# Nanobody design against a muconolactone isomerase domain-containing protein

The target is a bacterial muconolactone isomerase domain-containing protein.

Target sequence: MQRETHAQSANPPTPTTKILAIGTLNPGVDPAAARAILPIEVRETVKLYLDGKIDQWYSLQGRPGVAFILNVTDAAAAHAMLEKLPLGQAHLMSFELTPLAPLNPLR

Starting nanobody, numbered sequentially along the chain: QLQLVESGGGLVQAGGSMRLSCAASGSVDIVLDGWHRQAPGKQRELVAAIFEGYTRYDDSVKGRFTISRDNTKNTVYLQMNSLKVEDTAVYYCAREVFRGFSSTEYWGQGTQVTVSS

Folding the sequences together gives this model.
Amino acid sequence: MQRETHAQSANPPTPTTKILAIGTLNPGVDPAAARAILPIEVRETVKLYLDGKIDQWYSLQGRPGVAFILNVTDAAAAHAMLEKLPLGQAHLMSFELTPLAPLNPLR
Amino acid sequence: QLQLVESGGGLVQAGGSMRLSCAASGSVDIVLDGWHRQAPGKQRELVAAIFEGYTRYDDSVKGRFTISRDNTKNTVYLQMNSLKVEDTAVYYCAREVFRGFSSTEYWGQGTQVTVSS
Repeated sequence: MQRETHAQSANPPTPTTKILAIGTLNPGVDPAAARAILPIEVRETVKLYLDGKIDQWYSLQGRPGVAFILNVTDAAAAHAMLEKLPLGQAHLMSFELTPLAPLNPLR
Repeated sequence: QLQLVESGGGLVQAGGSMRLSCAASGSVDIVLDGWHRQAPGKQRELVAAIFEGYTRYDDSVKGRFTISRDNTKNTVYLQMNSLKVEDTAVYYCAREVFRGFSSTEYWGQGTQVTVSS
């Protein structure tokens, strides 16, 4: 009765299907330095979006930064990908990654 | 003030071809252009997007539709080949203009494409 289907609710967590990434400027960063890089940053970010790596992207309200919902599901790969962006390479922006699993609304 | 004007829609038989055009006014630096469509009773969906030669297509149109841009005319095109009845929709061009960490999205008024069997 409580077999594979029911036992799965007590088994390991559901797999990661998206990653939330929040990118903010590092403390003490000169805004002029970040502003100089930002046009190149945007171009590279658009390429990630068109390549299907970024599902959704947002600007942060009230502070400089971005939020991404990523289609990349491996956290280390996602972090490496974002650190290749120009602001990350210049050590001006950091990303905090939160892996996401879907909620089952009927559970 | 940026304005987008679609043209080229109309009635076409299944298997036929049609080209949509989207002329933009104004000069902007970093833009992502796209075409969306909305069929009756459905949500608007992205069909194709283009940025500096990089493109993305919805799976349902891949191989049949081609997005392109003529920078000298500030115009984006959608070439639609092998049209199906399921492609019937209002087609909208859209442009995302990036400034810093934020962007503004502009939309055209839409052009009807009707594919008859």

All structures and binding changes described here are computational predictions, and none has been confirmed by measurement.

## Contacts across the three loops

Design 1 mutates L to F at position 32, I to L at 50, F to S at 51 and F to Q at 101. Originally, binder L32 rests on target Y49 and L50, I50 grazes target L50, and F51 meets target R43 and V46. In CDR3, F101 lies against target L38, P64, G65, V66, L87 and M93. The predicted loss is large, and no reliable pose emerges. Replacing two aromatic rings with polar groups probably sacrifices hydrophobic packing.

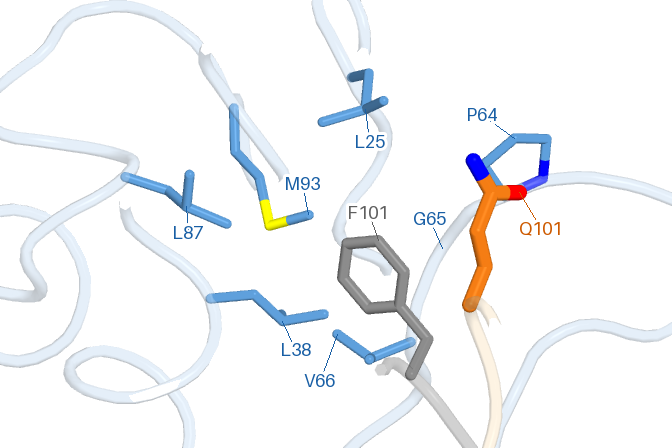
F to Q at position 101, with the old side chain gray, the new one orange and target residues, including L38, V66 and M93, blue. In every panel, a dashed line is a polar contact in that particular model; the discussion ignores those that don't recur across predictions.

Design 2 changes L to W at position 32, E to D at 52, F to A at 101 and S to H at 102. Besides the L32 and F101 contacts, this involves the salt bridge from E52 to target R43 and the slight contact of S102 with target S59. Computed binding falls far below that of the start. The binder's placement is uncertain, perhaps because alanine cannot fill the space F101 leaves.

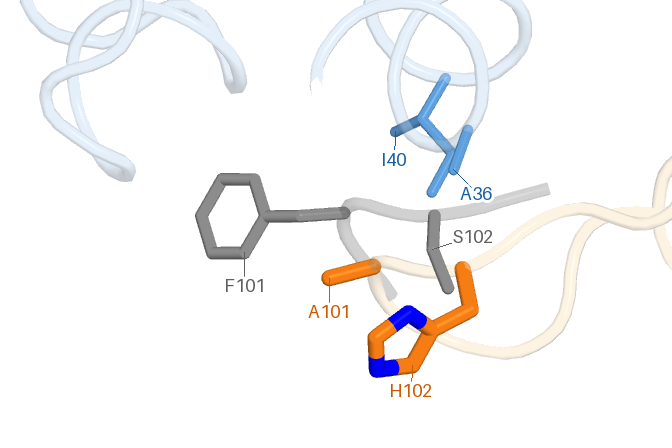
F to A at position 101 and S to H at 102 near target A36 and I40, with the old binder overlaid on the new pose.

Design 3 carries I to V at position 30, F to L at 51, E to D at 52 and S to R at 102. Binder I30 covers target P39, V42 and R43, with F51 and E52 also meeting R43 and S102 skimming target S59. The design is superior by the score and becomes the incumbent, the basis for further mutations. V30 keeps the same partners, L51 meets target V46 and K47, and D52 bridges both R43 and K47, while R102 makes no lasting contact. Smaller side chains may fit this helix more closely.

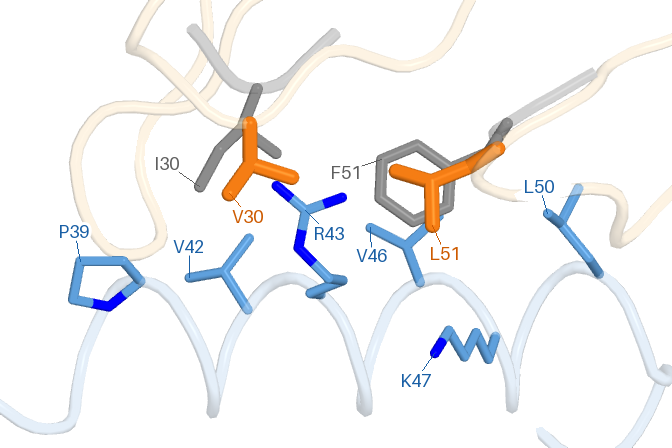
I to V at position 30 and F to L at 51, beside target P39, V42, R43, V46 and K47.

Design 4 mutates D to G at position 29, V to I at 31, G to D at 53 and R to V at 56. Only R56 has steady contacts, lying on target Y49 and L50 and hydrogen-bonding to the Y49 backbone. Computed binding goes up, making this the incumbent. V56 retains target L50, Y54 gains a hydrogen bond to target D51, and F101 reaches target W57, although D52 loses target K47 and L32 loses target Y49. The benefit may come indirectly, from the loops settling differently.

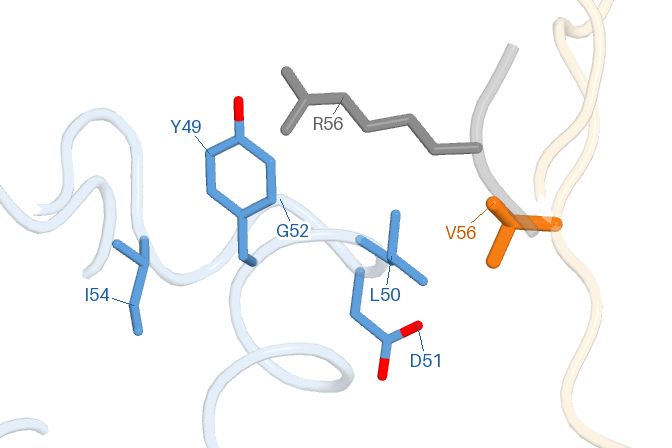
R to V at position 56, beside target Y49, L50 and D51.

Design 5 changes V to E at position 30, L to Y at 51, V to Q at 56 and F to I at 101. The first three line the target helix from P39 to L50, while F101 now touches target L38, E41, V42, W57 and V66. By the model, the design is far less likely to bind, and it has no dependable pose. Polar groups at 30 and 56 may be poor partners for nonpolar surfaces.

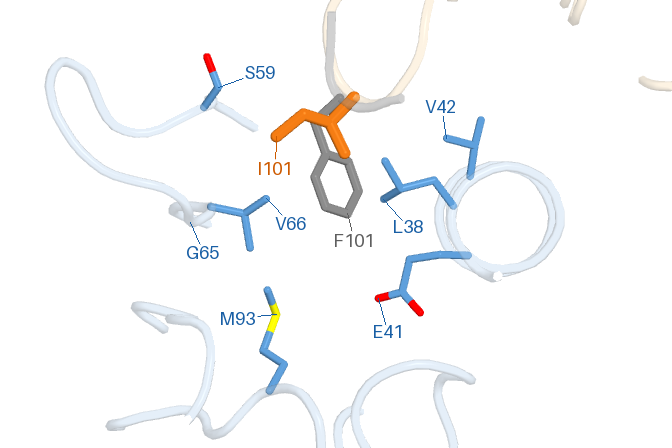
F to I at position 101, among target L38, E41, V42 and V66.

## CDR2 and the helix bearing target R43 and K47

Design 6 restores starting residues through V to I at position 30, L to F at 51, D to E at 52 and D to G at 53. Binder V30, L51 and D52 surround target R43, whereas D53 has no steady partner. A large predicted loss follows. The R43 salt bridge survives, but F51 touches target L50 instead of K47, and L32 loses target V46. Extra bulk may disturb the fit along the helix.

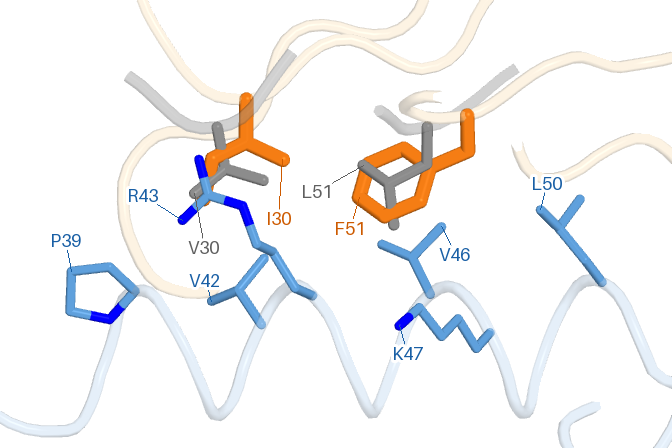
L to F at position 51 and V to I at 30, along target P39, R43, V46 and L50.

Design 7 introduces L to W at position 51, D to W at 52, F to M at 98 and G to W at 100. L51 contacts target R43, V46 and K47, and D52 pairs with R43. F98 sits on target V42, V46 and W57, and G100 brushes target L38 and V42. Computed binding drops sharply, leaving no trustworthy pose. Crowding by the tryptophans and removal of the salt bridge are plausible causes.

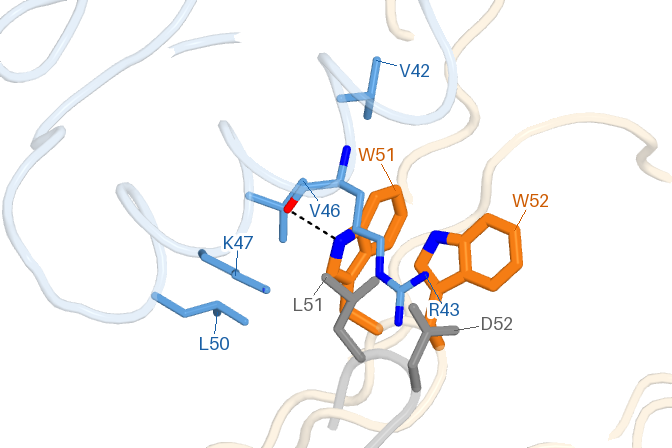
L to W at position 51 and D to W at 52, near target R43, V46 and K47.

Design 8 has V to I at position 30, A to V at 49, L to V at 51 and F to G at 98. V30, L51 and F98 together cover target V42 and V46, while A49 only grazes target L50. The design is far inferior by the score and cannot be placed reliably. Glycine at 98 probably leaves a gap and loosens CDR3.

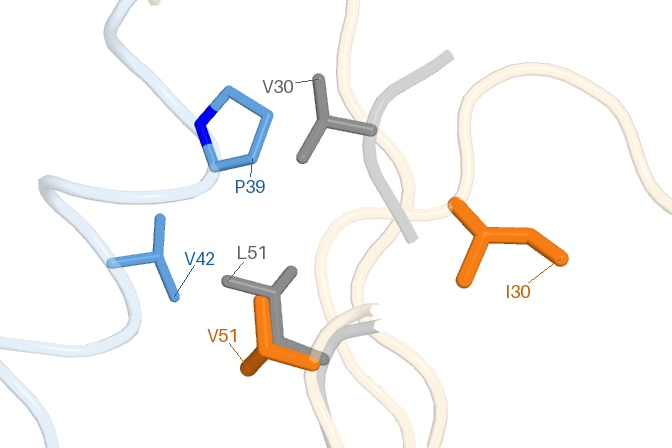
L to V at position 51 and V to I at 30 near target P39 and V42, with the old binder superimposed on the new pose.

Design 9 mutates D to Q at position 52, Y to D at 54, V to D at 56 and F to Y at 101. The old CDR2 residues engage target R43, K47, L50 and D51, and F101 occupies the patch around target L38 and V66. The predicted loss is large. Q52 hydrogen-bonds to target R43 in place of the salt bridge, D54 pairs with target K47 but loses D51, and Y101 lacks the contacts with target E41, V42 and W57. The new charge pair apparently cannot offset the other changes.

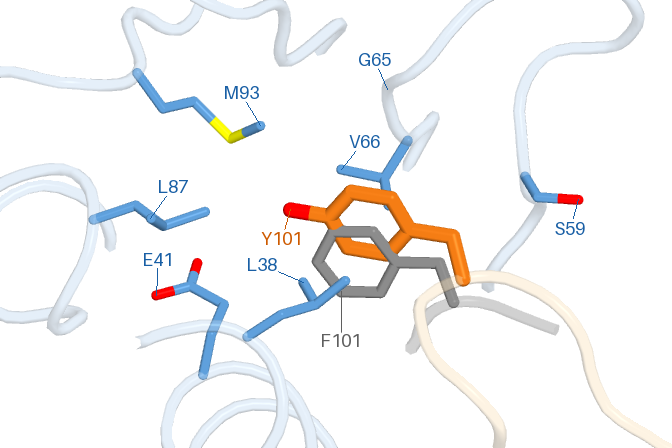
F to Y at position 101, with target L38, G65, V66 and M93.

## The surface around target V42, V46 and L50

Design 10 combines V to I at position 30, A to I at 49, D to G at 52 and F to G at 98. V30 and F98 share target V42, A49 lies near target L50, and D52 bridges to target R43. Binding is much less likely, by the model, and the pose is unresolved. Removing both a ring and a salt bridge could account for this.

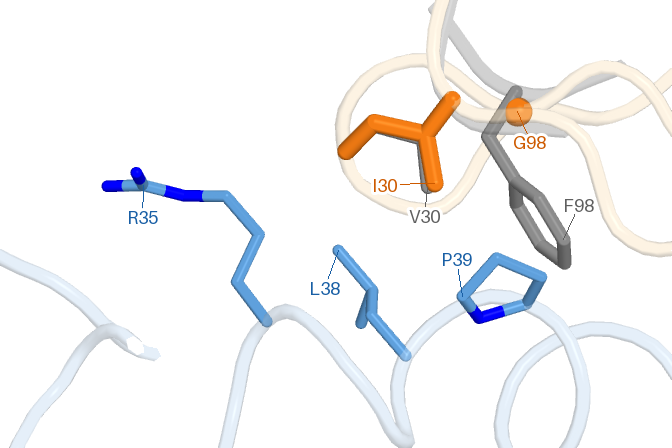
V to I at position 30 and F to G at 98 near target R35, L38 and P39, with the old binder overlaid on the new pose.

Design 11 changes V to D at position 30 and F to K at 98, residues that together cover target P39, V42, R43, V46 and W57. Computed binding goes down steeply, with no credible pose. Burying charge against this mostly nonpolar surface is probably costly, though either mutation could dominate.

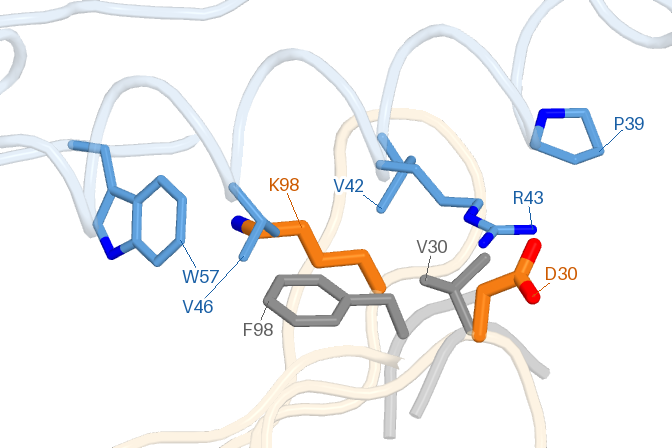
F to K at position 98 and V to D at 30, with target P39, V42, V46 and W57.

Design 12 carries L to E at position 32, Y to I at 54, F to W at 98 and R to K at 102. L32 touches target V46 and L50, Y54 target K47 and D51, and F98 the surface by target W57, while R102 skims target S59. By the score, the design is far inferior, and its placement is uncertain. Charge at 32, the missing hydroxyl at 54 or the larger ring at 98 may contribute.

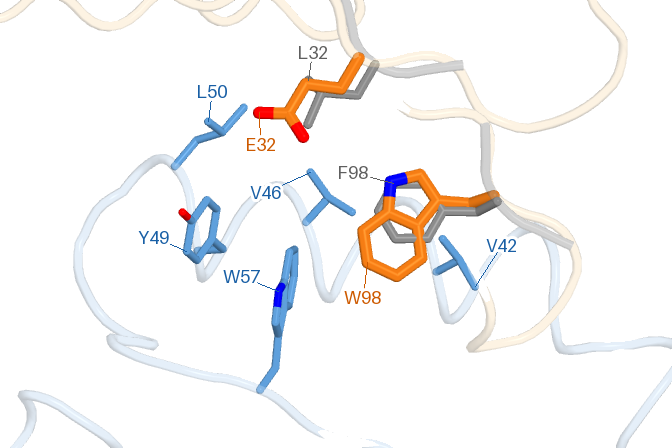
F to W at position 98 and L to E at 32, near target V46, L50 and W57.

Design 13 mutates V to I at position 30, D to E at 52, Y to N at 54 and V to R at 56. The old residues follow the target helix from P39 to D51. The result is a predicted loss. R56 regains its hydrogen bond to the target Y49 backbone, but N54 misses target D51, I30 misses target P39, and F101 leaves target W57. These losses seem to outweigh the recovered bond.

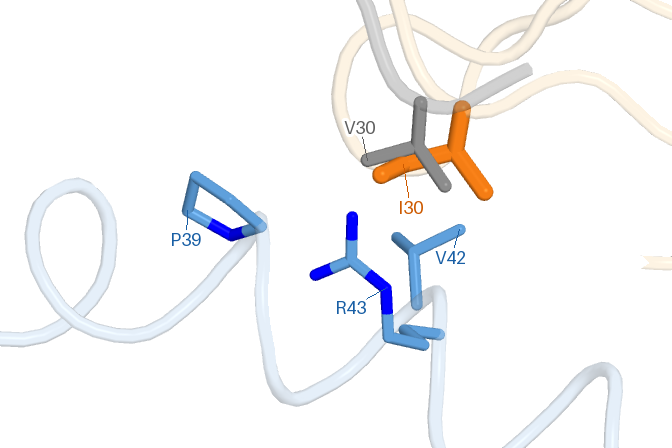
V to I at position 30, beside target P39, V42 and R43.

## CDR3 and its neighbours

Design 14 introduces L to F at position 32, Y to W at 54, G to I at 100 and F to Y at 101. L32 and Y54 contact the target helix between V46 and D51, while G100 lightly and F101 closely meet target L38 and V42. Computed binding falls greatly. The binder shifts, bringing I100 onto target A34, R35 and L38, and Y101 onto target P31 and P64. The added bulk may push CDR3 out of its former site.

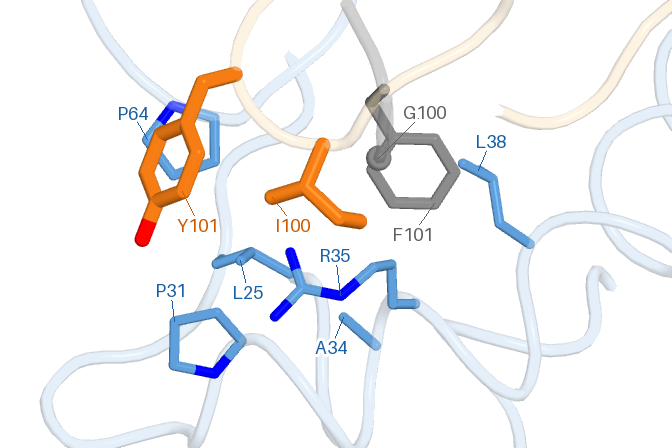
F to Y at position 101 and G to I at 100 near target P31, A34, L38 and P64, with the old binder superimposed on the new pose.

Design 15 has L to F at position 32, L to I at 51, F to G at 98 and F to L at 101. The first three share target V46, and both phenylalanines touch target V42 and W57. The model rates it far less likely to bind and finds no dependable pose. Losing both CDR3 rings plausibly removes too much packing surface.

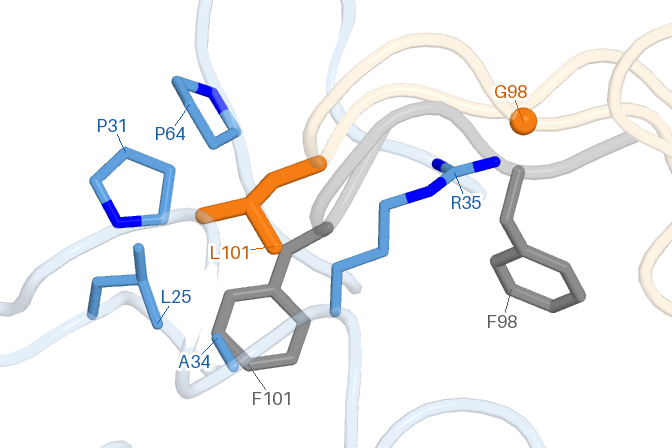
F to L at position 101 and F to G at 98 near target P31, A34 and P64, with the old binder overlaid on the new pose.

Design 16 changes E to Q at position 96 and E to I at 105, two CDR3 residues without steady target contacts. It gives a predicted gain and becomes the incumbent. Neither new residue engages the target, and A49 takes over from L32 in contacting target L50. The contacts do not explain the gain, although removing two negative charges might favor the loop's bound shape.

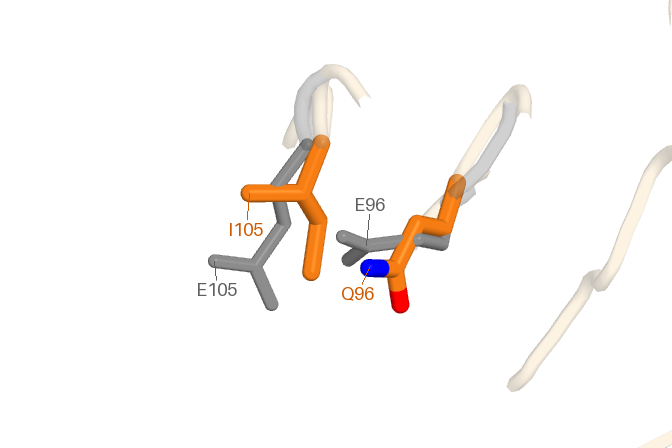
E to Q at position 96 and E to I at 105, with no target residue near enough to draw.

Design 17 mutates V to A at position 30, L to K at 51, Y to P at 54 and F to L at 98. These residues cover the target helix from P39 to D51, with F98 also on target W57. The design is markedly inferior by the score and lacks a reliable pose. Lysine may be repelled by target R43 and K47, and proline may distort CDR2.

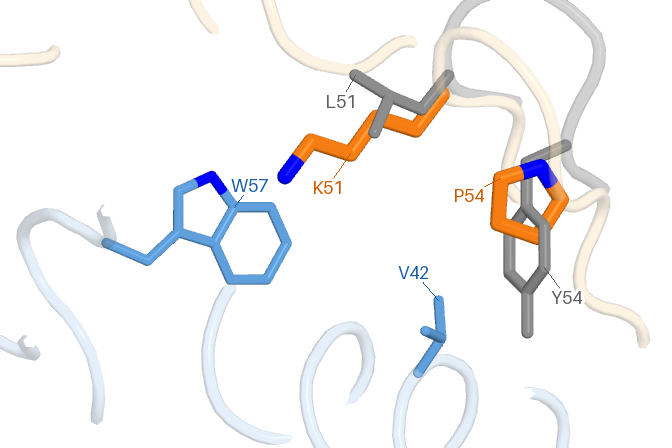
L to K at position 51 and Y to P at 54 with target V42 and W57, the old binder superimposed on the new pose.

Design 18 combines V to Y at position 30, L to F at 32, F to L at 98 and F to E at 101. The first three touch target V42 or V46. F101 now lies against target L38, E41, V42, V66 and L87, with a backbone hydrogen bond to target S59. A large predicted loss results, and the pose is uncertain. Glutamate probably suits neither this nonpolar patch nor the neighbouring target E41.

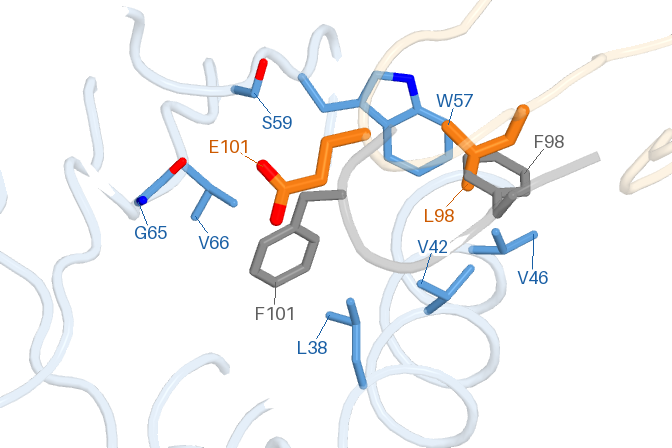
F to E at position 101 and F to L at 98, among target L38, V42, W57 and V66.

Design 19 carries L to E at position 51, V to R at 56, G to Y at 100 and F to Y at 101. L51 meets target R43, V46 and K47, V56 meets target L50, and G100 borders the patch that F101 covers. Computed binding goes far down. E51 forms a salt bridge with target R43 and R56 bonds to the target Y49 backbone, but Y100 makes little contact. Y101 keeps the bond to target S59 yet packs only against L38, suggesting that added polar bonds do not repay the lost packing.

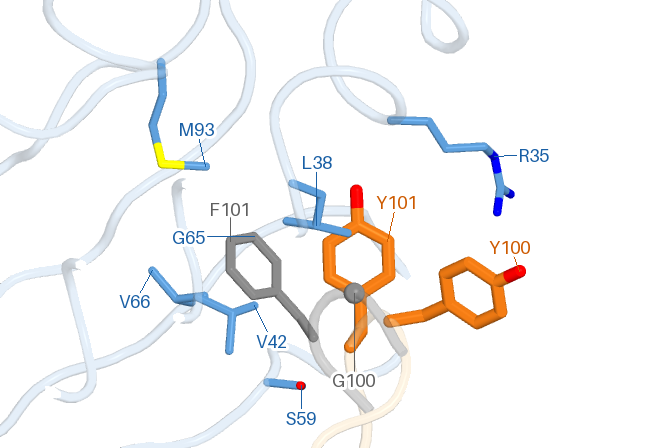
F to Y at position 101 and G to Y at 100, near target R35, L38, S59 and V66.

## The whole interface

Design 16 is the best overall, with a large predicted gain over the start and a confidently modelled interface. It carries its own mutations and those of designs 3 and 4.

Final sequence: QLQLVESGGGLVQAGGSMRLSCAASGSVGVILDGWHRQAPGKQRELVAAILDDYTVYDDSVKGRFTISRDNTKNTVYLQMNSLKVEDTAVYYCARQVFRGFRSTIYWGQGTQVTVSS

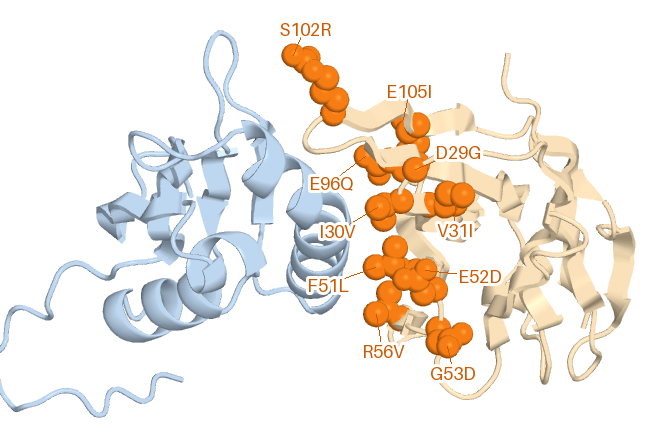
The final complex, with the target pale blue, the binder pale orange and side chains that differ from the start as orange spheres.

The predictions favor phenylalanine at binder positions 98 and 101, the first over target V42, V46 and W57 and the second among target L38, V42, V66 and L87. Every design replacing either shows a large predicted loss, even with another aromatic residue, although no mutation is tested alone.

Along the target helix, they favor compact nonpolar side chains: binder V30, L32, A49, L51 and V56. These are complemented by D52, which pairs with target R43, and Y54, which lies on target K47 and hydrogen-bonds to target D51. Away from the contacts, the uncharged pair Q96 and I105 is preferred to two glutamates. The predictions argue against charges on the nonpolar contacts, bulky replacements for binder G100, and trading CDR3 packing for extra salt bridges.